User: The target is the septum formation domain protein from Knoellia sinensis: MCVNLADEKNEFEVTVTDCRDAHDSEVMLRTKLSGDRTWPGDVAVEAAAEPVCLKAFESYVGIAYDESRLDWDLITTVKEDWEAGDRTIICMVFDPDAETSTEAFKGSGL
The starting design is a 71-residue minibinder: QLRLPDPGVYRVRIDPAALAEARRAAGRRGSASIEVEVTSPRGTKAYRLRSPPLTPRRILARIRAIILALQ

Structure prediction before any mutation:
């Protein structure tokens, strides 16, 4: 997938096209955290997401995070969406030492 | 695997002061988070990105992942 950026004073416009070229990161998991609609705070959400994303990492990459040269990252909903019932998180994997990769991270054992 | 996203222009808005603060925090603590707004053909939704370091390239990678996940 190819993404094109037009930078306009801290706003970005991207055009999405289908492309199998070099990429920066991969989504390992999109899921919802357990809990009620009371916003627990950014730190608590990140702490709850960490074990979920690390389990997904091992399944996705093929080795444990502690043994891998790859890193993981997190995207979450914001307070307002959480309080509306949306507790979605997205777990990502990327290579911290590379700008892009032509190799897939899934099943790589890296 | 994610489905092919809808074609179109996606706009991402990031508060410059929040971005600058997040970059300073990431330098001290190894990670930080920022809030972004993504406007797509289906509407506007906010997301929180946790990513160190917050370089333009890594921000773009997170935007790409959000767009893919919206499909």
């Amino acid at each position: 997938m190819c993404v094109n950026l037009a930078d306009e004073k801290n706003e970005f416009e991207v055009t999405v096209t289908d492309c199998r070229d070099a990429h920066d990161s991969e989504v390992m998991l999109r899921t919802k955290l357990s809990g009620d609609r009371t916003w627990p705070g950014d730190v608590a959400v990140e702490a709850a997401a960490e074990p979920v994303c690390l389990k997904a990492f091992e399944s996705y990459v093929g080795i444990a995070y502690d043994e891998s040269r790859l890193d993981w990252d997190l995207i979450t909903t914001v307070k307002e969406d959480w309080e509306a019932g949306d507790r979605t998180i997205i777990c990502m994997v990327f290579d911290p030492d590379a700008e892009t990769s032509t190799e897939a991270f899934k099943g790589s054992g890296l | 695997q994610l489905r092919l996203p809808d074609p179109g222009v996606y706009r991402v808005r990031i508060d410059p002061a929040a971005l600058a603060e997040a970059r300073r925090a990431a330098g001290r603590r190894g990670s930080a988070s920022i809030e972004v707004e993504v406007t797509s053909p289906r509407g506007t939704k906010a997301y929180r990105l946790r990513s160190p370091p917050l370089t333009p390239r890594r921000i773009l990678a997170r935007i790409r992942a959000i767009i893919l996940a919206l499909q």
How does it sit?

Model: It has no reliably predicted placement on the target. All structures and outcomes here come from a model judging predicted interfaces, not from measurement. Mutations refer to the binder, and each step is compared with the incumbent, the best design so far.

User: What does V9T do in the first strand?

Model: Val9 has no defined partner, and the swap is predicted to be harmless. Thr9 rests against target Glu13, but the start remains the incumbent.

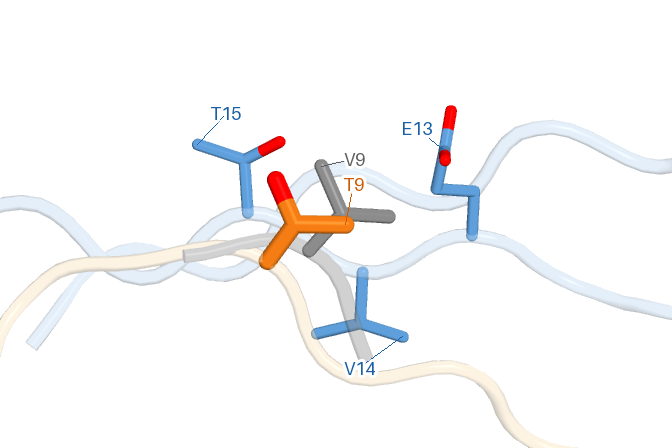
V9T near target Glu13, Val14 and Thr15, with the old side chain gray, the new one orange and target residues blue. Throughout, dashed lines are the polar contacts of just the one model drawn; the text counts only contacts that most of the models share.

User: And L2Y/L4I/A65D/A69M?

Model: These loop and second-helix positions have no established contacts. The ranking hardly moves, and the variant also lacks a dependable pose.

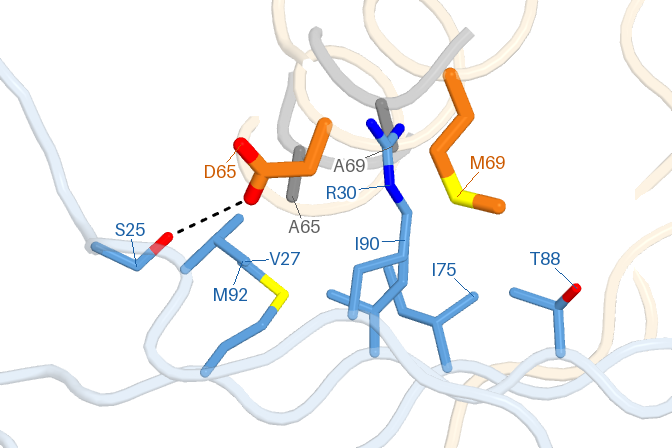
A65D/A69M near target Arg30, Ile90 and Met92.

User: What about R62M, in the second helix?

Model: Arg62 has no settled partner. The predicted effect is strongly positive, making this the incumbent. Met62 packs against target Asp73, Ile75 and Met92. A flexible, nonpolar side chain probably suits that partly hydrophobic patch better than a charged one.

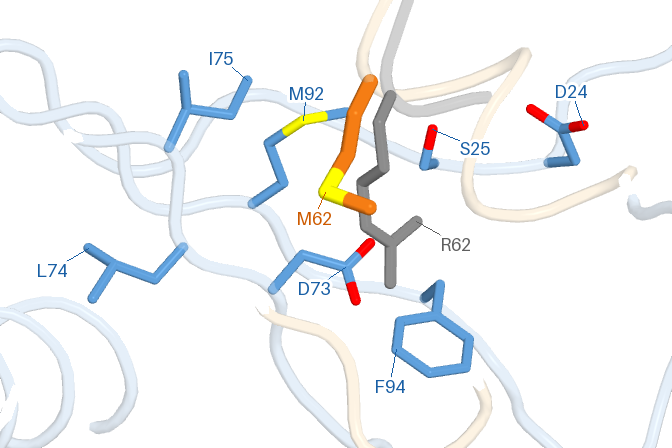
R62M beside target Asp73, Ile75 and Met92.

User: Next door, I63V?

Model: Ile63 grazes target Met1, Phe12 and Val14. Shortening it is predicted to be tolerated. Val63 makes no lasting contact, so those touches seem dispensable.

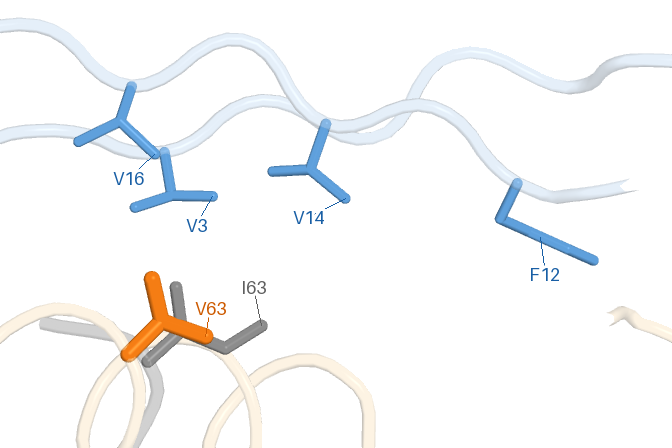
I63V near target Phe12 and Val14.

User: And I63M?

Model: Replacing the same lightly engaged isoleucine leaves the ranking level. Met63 only brushes target Met1, Val3, Leu5 and Val14, while binder Arg50 loses its salt bridge to target Glu46. Met62 remains the only mutation kept.

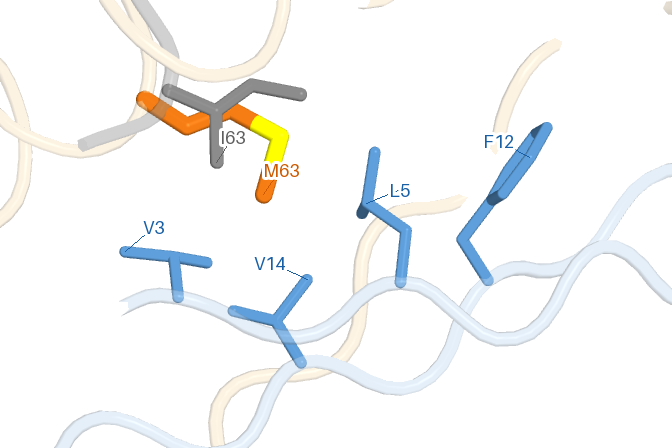
I63M near target Val3, Leu5 and Val14.

User: What happens with Y47P/M62R/R64K/A69R?

Model: Third-strand Tyr47 packs on target Ile75, and Met62 fills its patch. Arg64 touches target Met1 and pairs with Asp24, while Ala69 skims Arg30. The set is predicted to be severely damaging, and no reliable pose survives. Restoring Arg62 is a likely cause, though proline could also disrupt the strand.

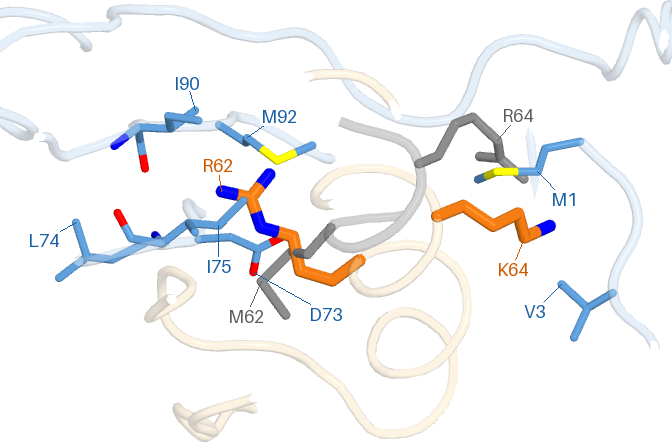
R64K/M62R overlaid on the incumbent's pose, near target Met1, Ile75 and Met92.

User: How about P41R/Y47F?

Model: Loop residue Pro41 has no steady partner, and Tyr47 lies on target Ile75. The pair ranks higher and becomes the incumbent. Phe47 keeps that packing, Arg41 finds no partner, and binder Arg50 loses its bridge to target Glu46. Dropping the hydroxyl may suit a nonpolar neighbor, but the contacts don't explain the gain.

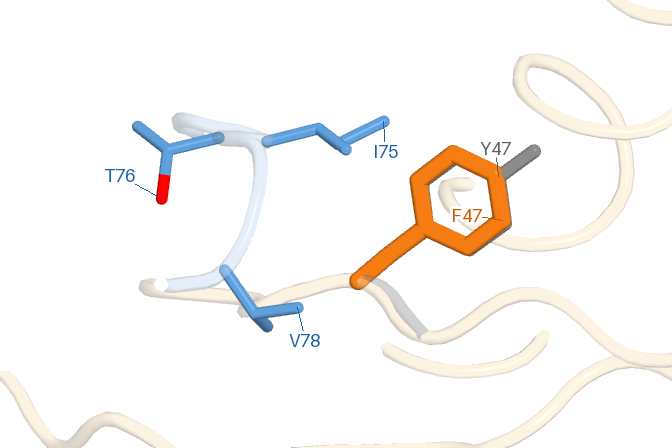
Y47F beside target Ile75, Thr76 and Val78.

User: And P53L/I63V?

Model: Pro53, in a loop, holds no contact, while Ile63 now packs on target Phe12. Together the mutations are predicted to be advantageous, and both are kept. Leu53 reaches target Phe94, and Val63 grazes Val14. The added hydrophobic contact is a plausible reason, since I63V alone was neutral in an earlier background.

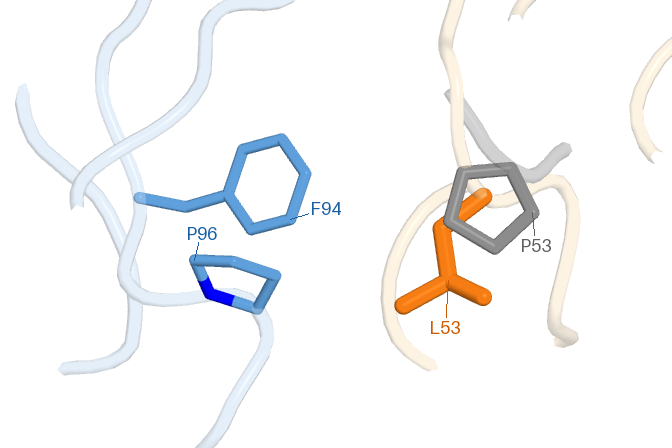
P53L beside target Phe94 and Pro96.

User: What of G8L/R13Y?

Model: Gly8 shares a backbone hydrogen bond with target Val16, and first-strand Arg13 lies on Glu11. The predicted effect is neutral. Leu8 keeps the bond and adds packing on Val16, and Tyr13 stays on Glu11. Binder Pro5 leaves Val16, so gains and losses may cancel.

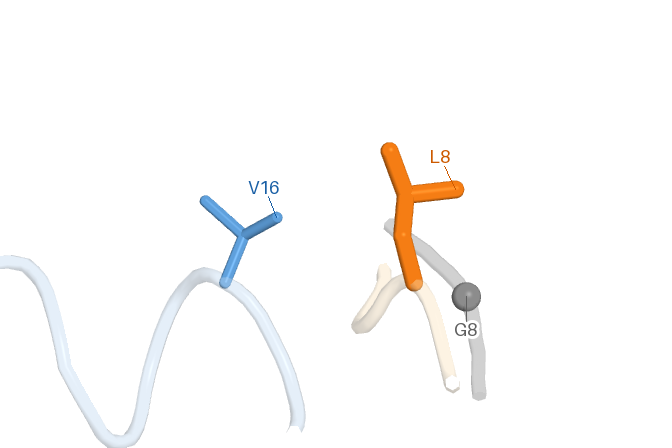
G8L beside target Val16.

User: Then F47H/P52F/R58Q/A69W?

Model: Phe47 packs on target Ile75, and loop Pro52 on Asp71 and Phe94. Second-helix Arg58 pairs with target Asp73 and leans on Phe94, while Ala69 skims Arg30 and Ile90. This variant ranks lower. His47 barely reaches Ile75, Phe52 loses Phe94, and Gln58 trades the salt bridge for hydrogen bonds. Trp69 adds packing on target Val27, Arg30 and Ile90, apparently too little to compensate.

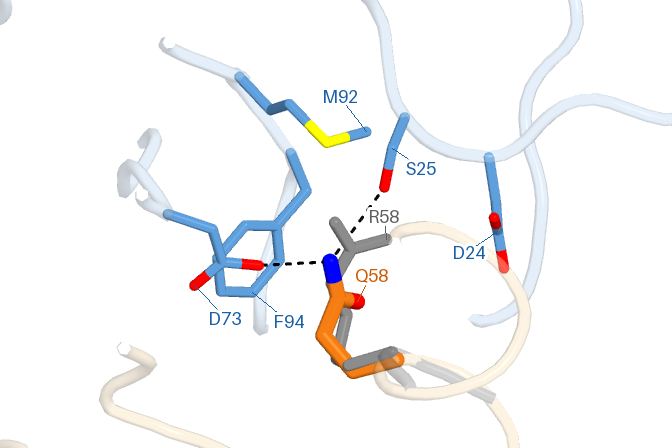
R58Q near target Ser25, Asp73 and Phe94.

User: What does P5D/V9A do?

Model: Loop residue Pro5 packs on target Val16, and Val9 on Glu13. The pair is predicted to be harmless. Both contacts vanish, as does binder Arg11's salt bridge to Glu13, suggesting that they contribute little.

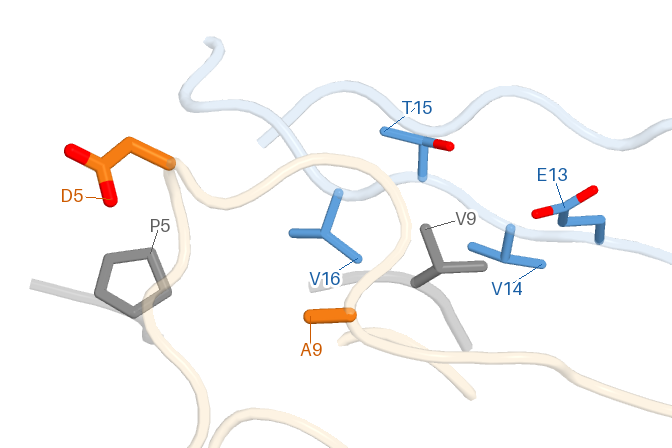
V9A/P5D near target Glu13 and Val16.

User: And L2P/V9A?

Model: Leu2 has no steady partner, and Val9 lies on target Glu13. Again the ranking holds. Pro2 stays free, Ala9 grazes target Glu13 through Thr15, and binder Pro5, Gly8 and Tyr10 lose contact with Val16. This end of the interface seems forgiving.

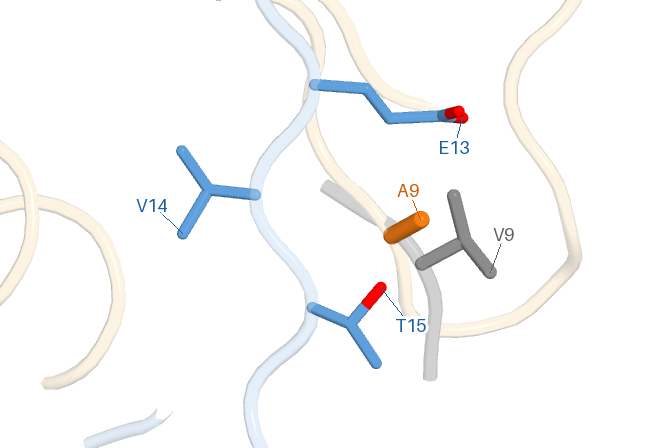
V9A near target Glu13, Val14 and Thr15.

User: What about A25Q, in the first helix?

Model: Ala25 makes no lasting target contact. Glutamine is predicted to be tolerated and makes none either.

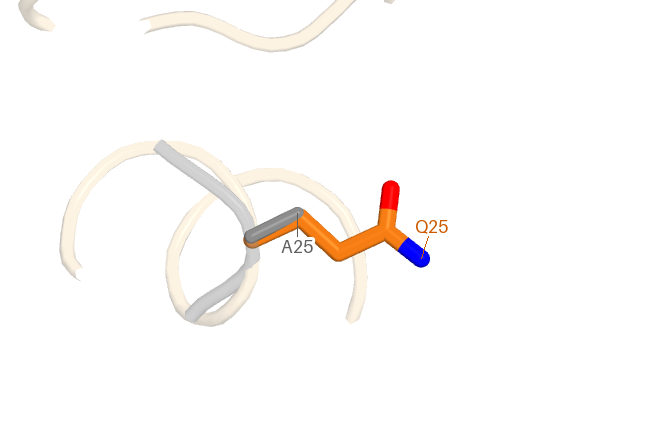
A25Q, with no target residue close enough to draw.

User: How does V9T fare in this incumbent?

Model: Val9 packs on target Glu13, and the predicted effect is negligible. Similarly shaped Thr9 does the same, though binder Ile67 slips off target Val16. None of these neutral mutations is kept.

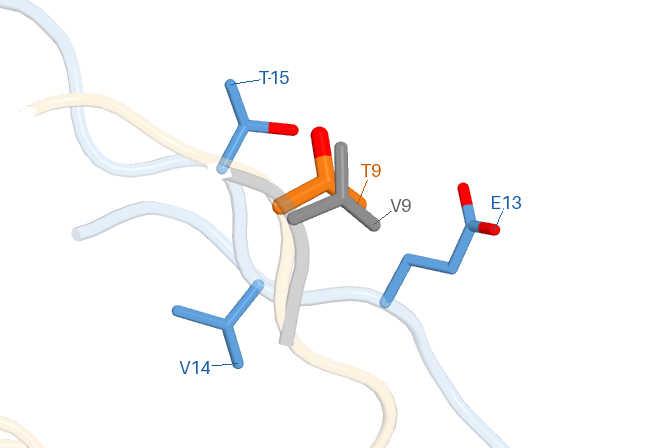
V9T beside target Glu13, Val14 and Thr15.

User: And Y10R/R48K?

Model: First-strand Tyr10 bonds backbone to backbone with target Val14 and packs on Val16. Third-strand Arg48 forms salt bridges with target Asp42 and Glu46 and a backbone bond with Thr76. The pair is predicted to be harmful. Arg10 disengages, and neighboring backbone bonds break. Lys48 keeps Asp42 and Thr76 but loses Glu46, perhaps because lysine spans two acids less easily. Either mutation could be responsible.

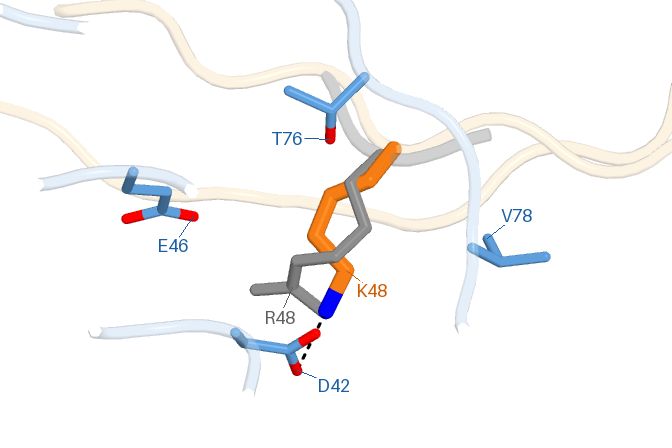
R48K near target Asp42, Glu46 and Thr76.

User: What about D6Y/P7V/R48M/M62N?

Model: Loop residues Asp6 and Pro7 brush target Val16, Arg48 bridges the two acids, and Met62 covers its patch. The predicted effect is negative. Tyr6 packs on Val16, and Val7 grazes target Asp18. Met48 touches target Val78 but forfeits both salt bridges, while Asn62 hydrogen-bonds to Asp73 and loses Met92. The lost charge pairing and nonpolar packing probably outweigh the additions.

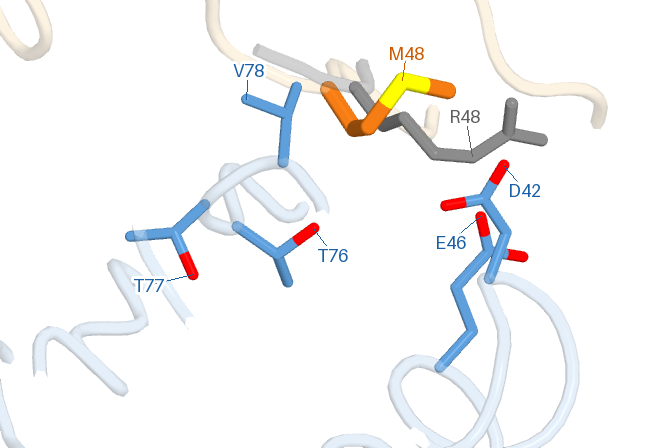
R48M near target Asp42, Glu46 and Val78.

User: And P5L/R23Q/R57A/R64K?

Model: Pro5 packs on target Val16, and first-helix Arg23 is free. In the second helix, Arg57 pairs with target Asp24 and touches Glu99, while Arg64 pairs with Asp21 and touches Met1. The set is predicted to be helpful and becomes the incumbent. Lys64 takes over Asp24 and packs on target Cys2 and Cys19, and binder Val63 gains target Phe12. Leu5 skims target Glu13, while Gln23 and Ala57 touch nothing steadily. The helix may sit better, but no single mutation can be credited.

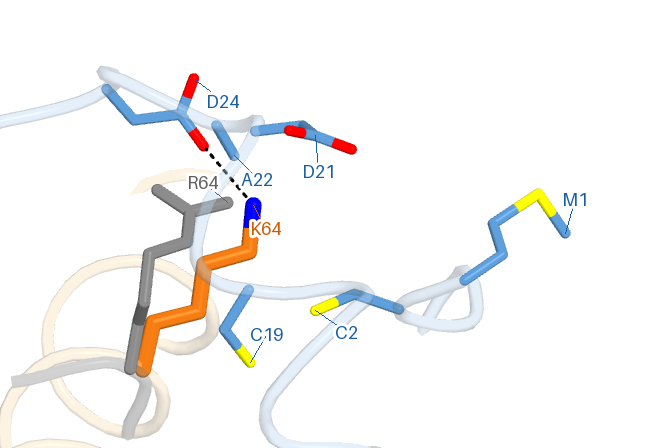
R64K near target Cys2, Cys19 and Asp24.

User: What does Y10E/R13E do?

Model: Tyr10 holds its backbone bond to target Val14, and Arg13 now forms a salt bridge with Glu11. The variant ranks lower. Neither glutamate holds a contact, the pose shifts, and nearby backbone bonds disappear. Repulsion from target Glu11 and Glu13 may unsettle the strand pairing.

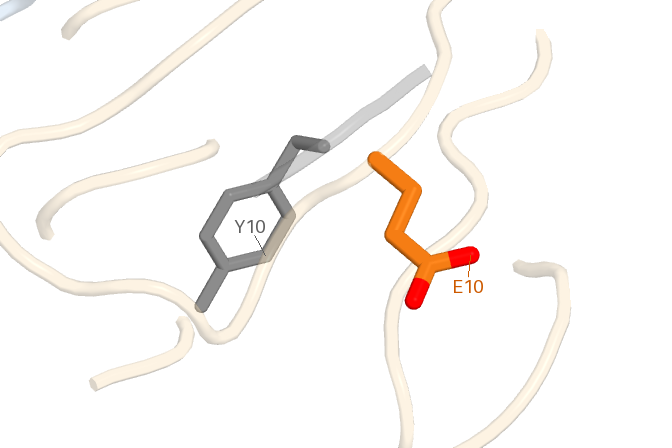
Y10E with the old binder overlaid on the new pose and no target residue close enough to draw.

User: And A46P/R50Y/L60A/K64A?

Model: In the third strand, Ala46 packs on target Val78, and Arg50 on Glu46, Trp72 and Leu74. Helical Leu60 grazes target Val3 and Phe12, while Lys64 holds Asp24 and the cysteines. The combination is predicted to be damaging. Pro46 keeps Val78, Ala60 packs on Val3, and Tyr50 leaves Trp72 for target Asp42 and Thr76. Ala64 merely brushes target Met1, and binder Arg48 and Ser33 lose target Glu46. Removing positive charge beside these acids is a plausible cause.

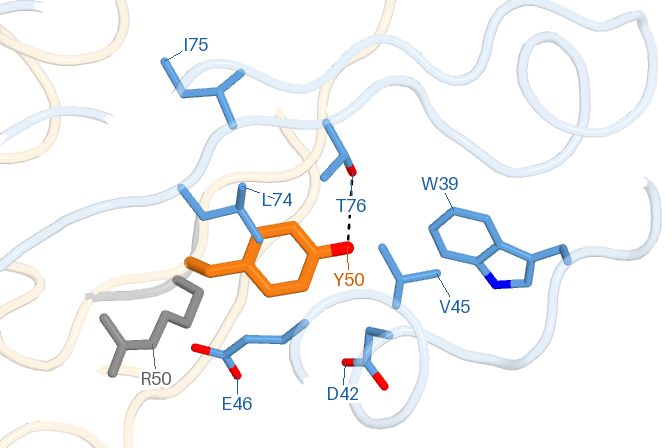
R50Y near target Asp42, Glu46, Leu74 and Thr76.

User: Which design is best overall?

Model: The one carrying P5L/R23Q/P41R/Y47F/P53L/R57A/R62M/I63V/R64K ranks far higher than the start and has a confidently predicted interface: QLRLLDPGVYRVRIDPAALAEAQRAAGRRGSASIEVEVTSRRGTKAFRLRSPLLTPARILAMVKAIILALQ

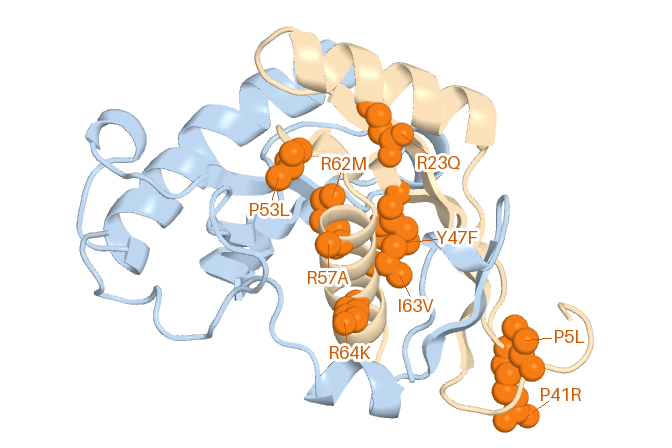
The final complex, target pale blue and binder pale orange, with side chains that differ from the start as orange spheres.

User: So what does this target want?

Model: The predictions favor two strand pairings and a packed helix. Binder residues 8 to 14 run along target Asn10 to Val16, while binder Arg48 and Arg50 bond to the backbone of target Thr76 and Leu74.

The clearest preference is methionine at binder position 62, against target Ile75 and Met92. With less certainty, since they changed in groups, the predictions favor Phe47 on target Ile75, Pro52 and Leu53 on Phe94, and Tyr10 in the first strand. Positive side chains suit the target's acids: binder Arg48 at Asp42 and Glu46, Arg58 at Asp73, and Lys64 at Asp24.

Binder positions 9, 25 and 63 tolerate the swaps tried. The predictions argue against arginine at 62, charged residues at 10, glutamate at 13 and removing the central salt bridges, and they suggest caution with proline in the third strand.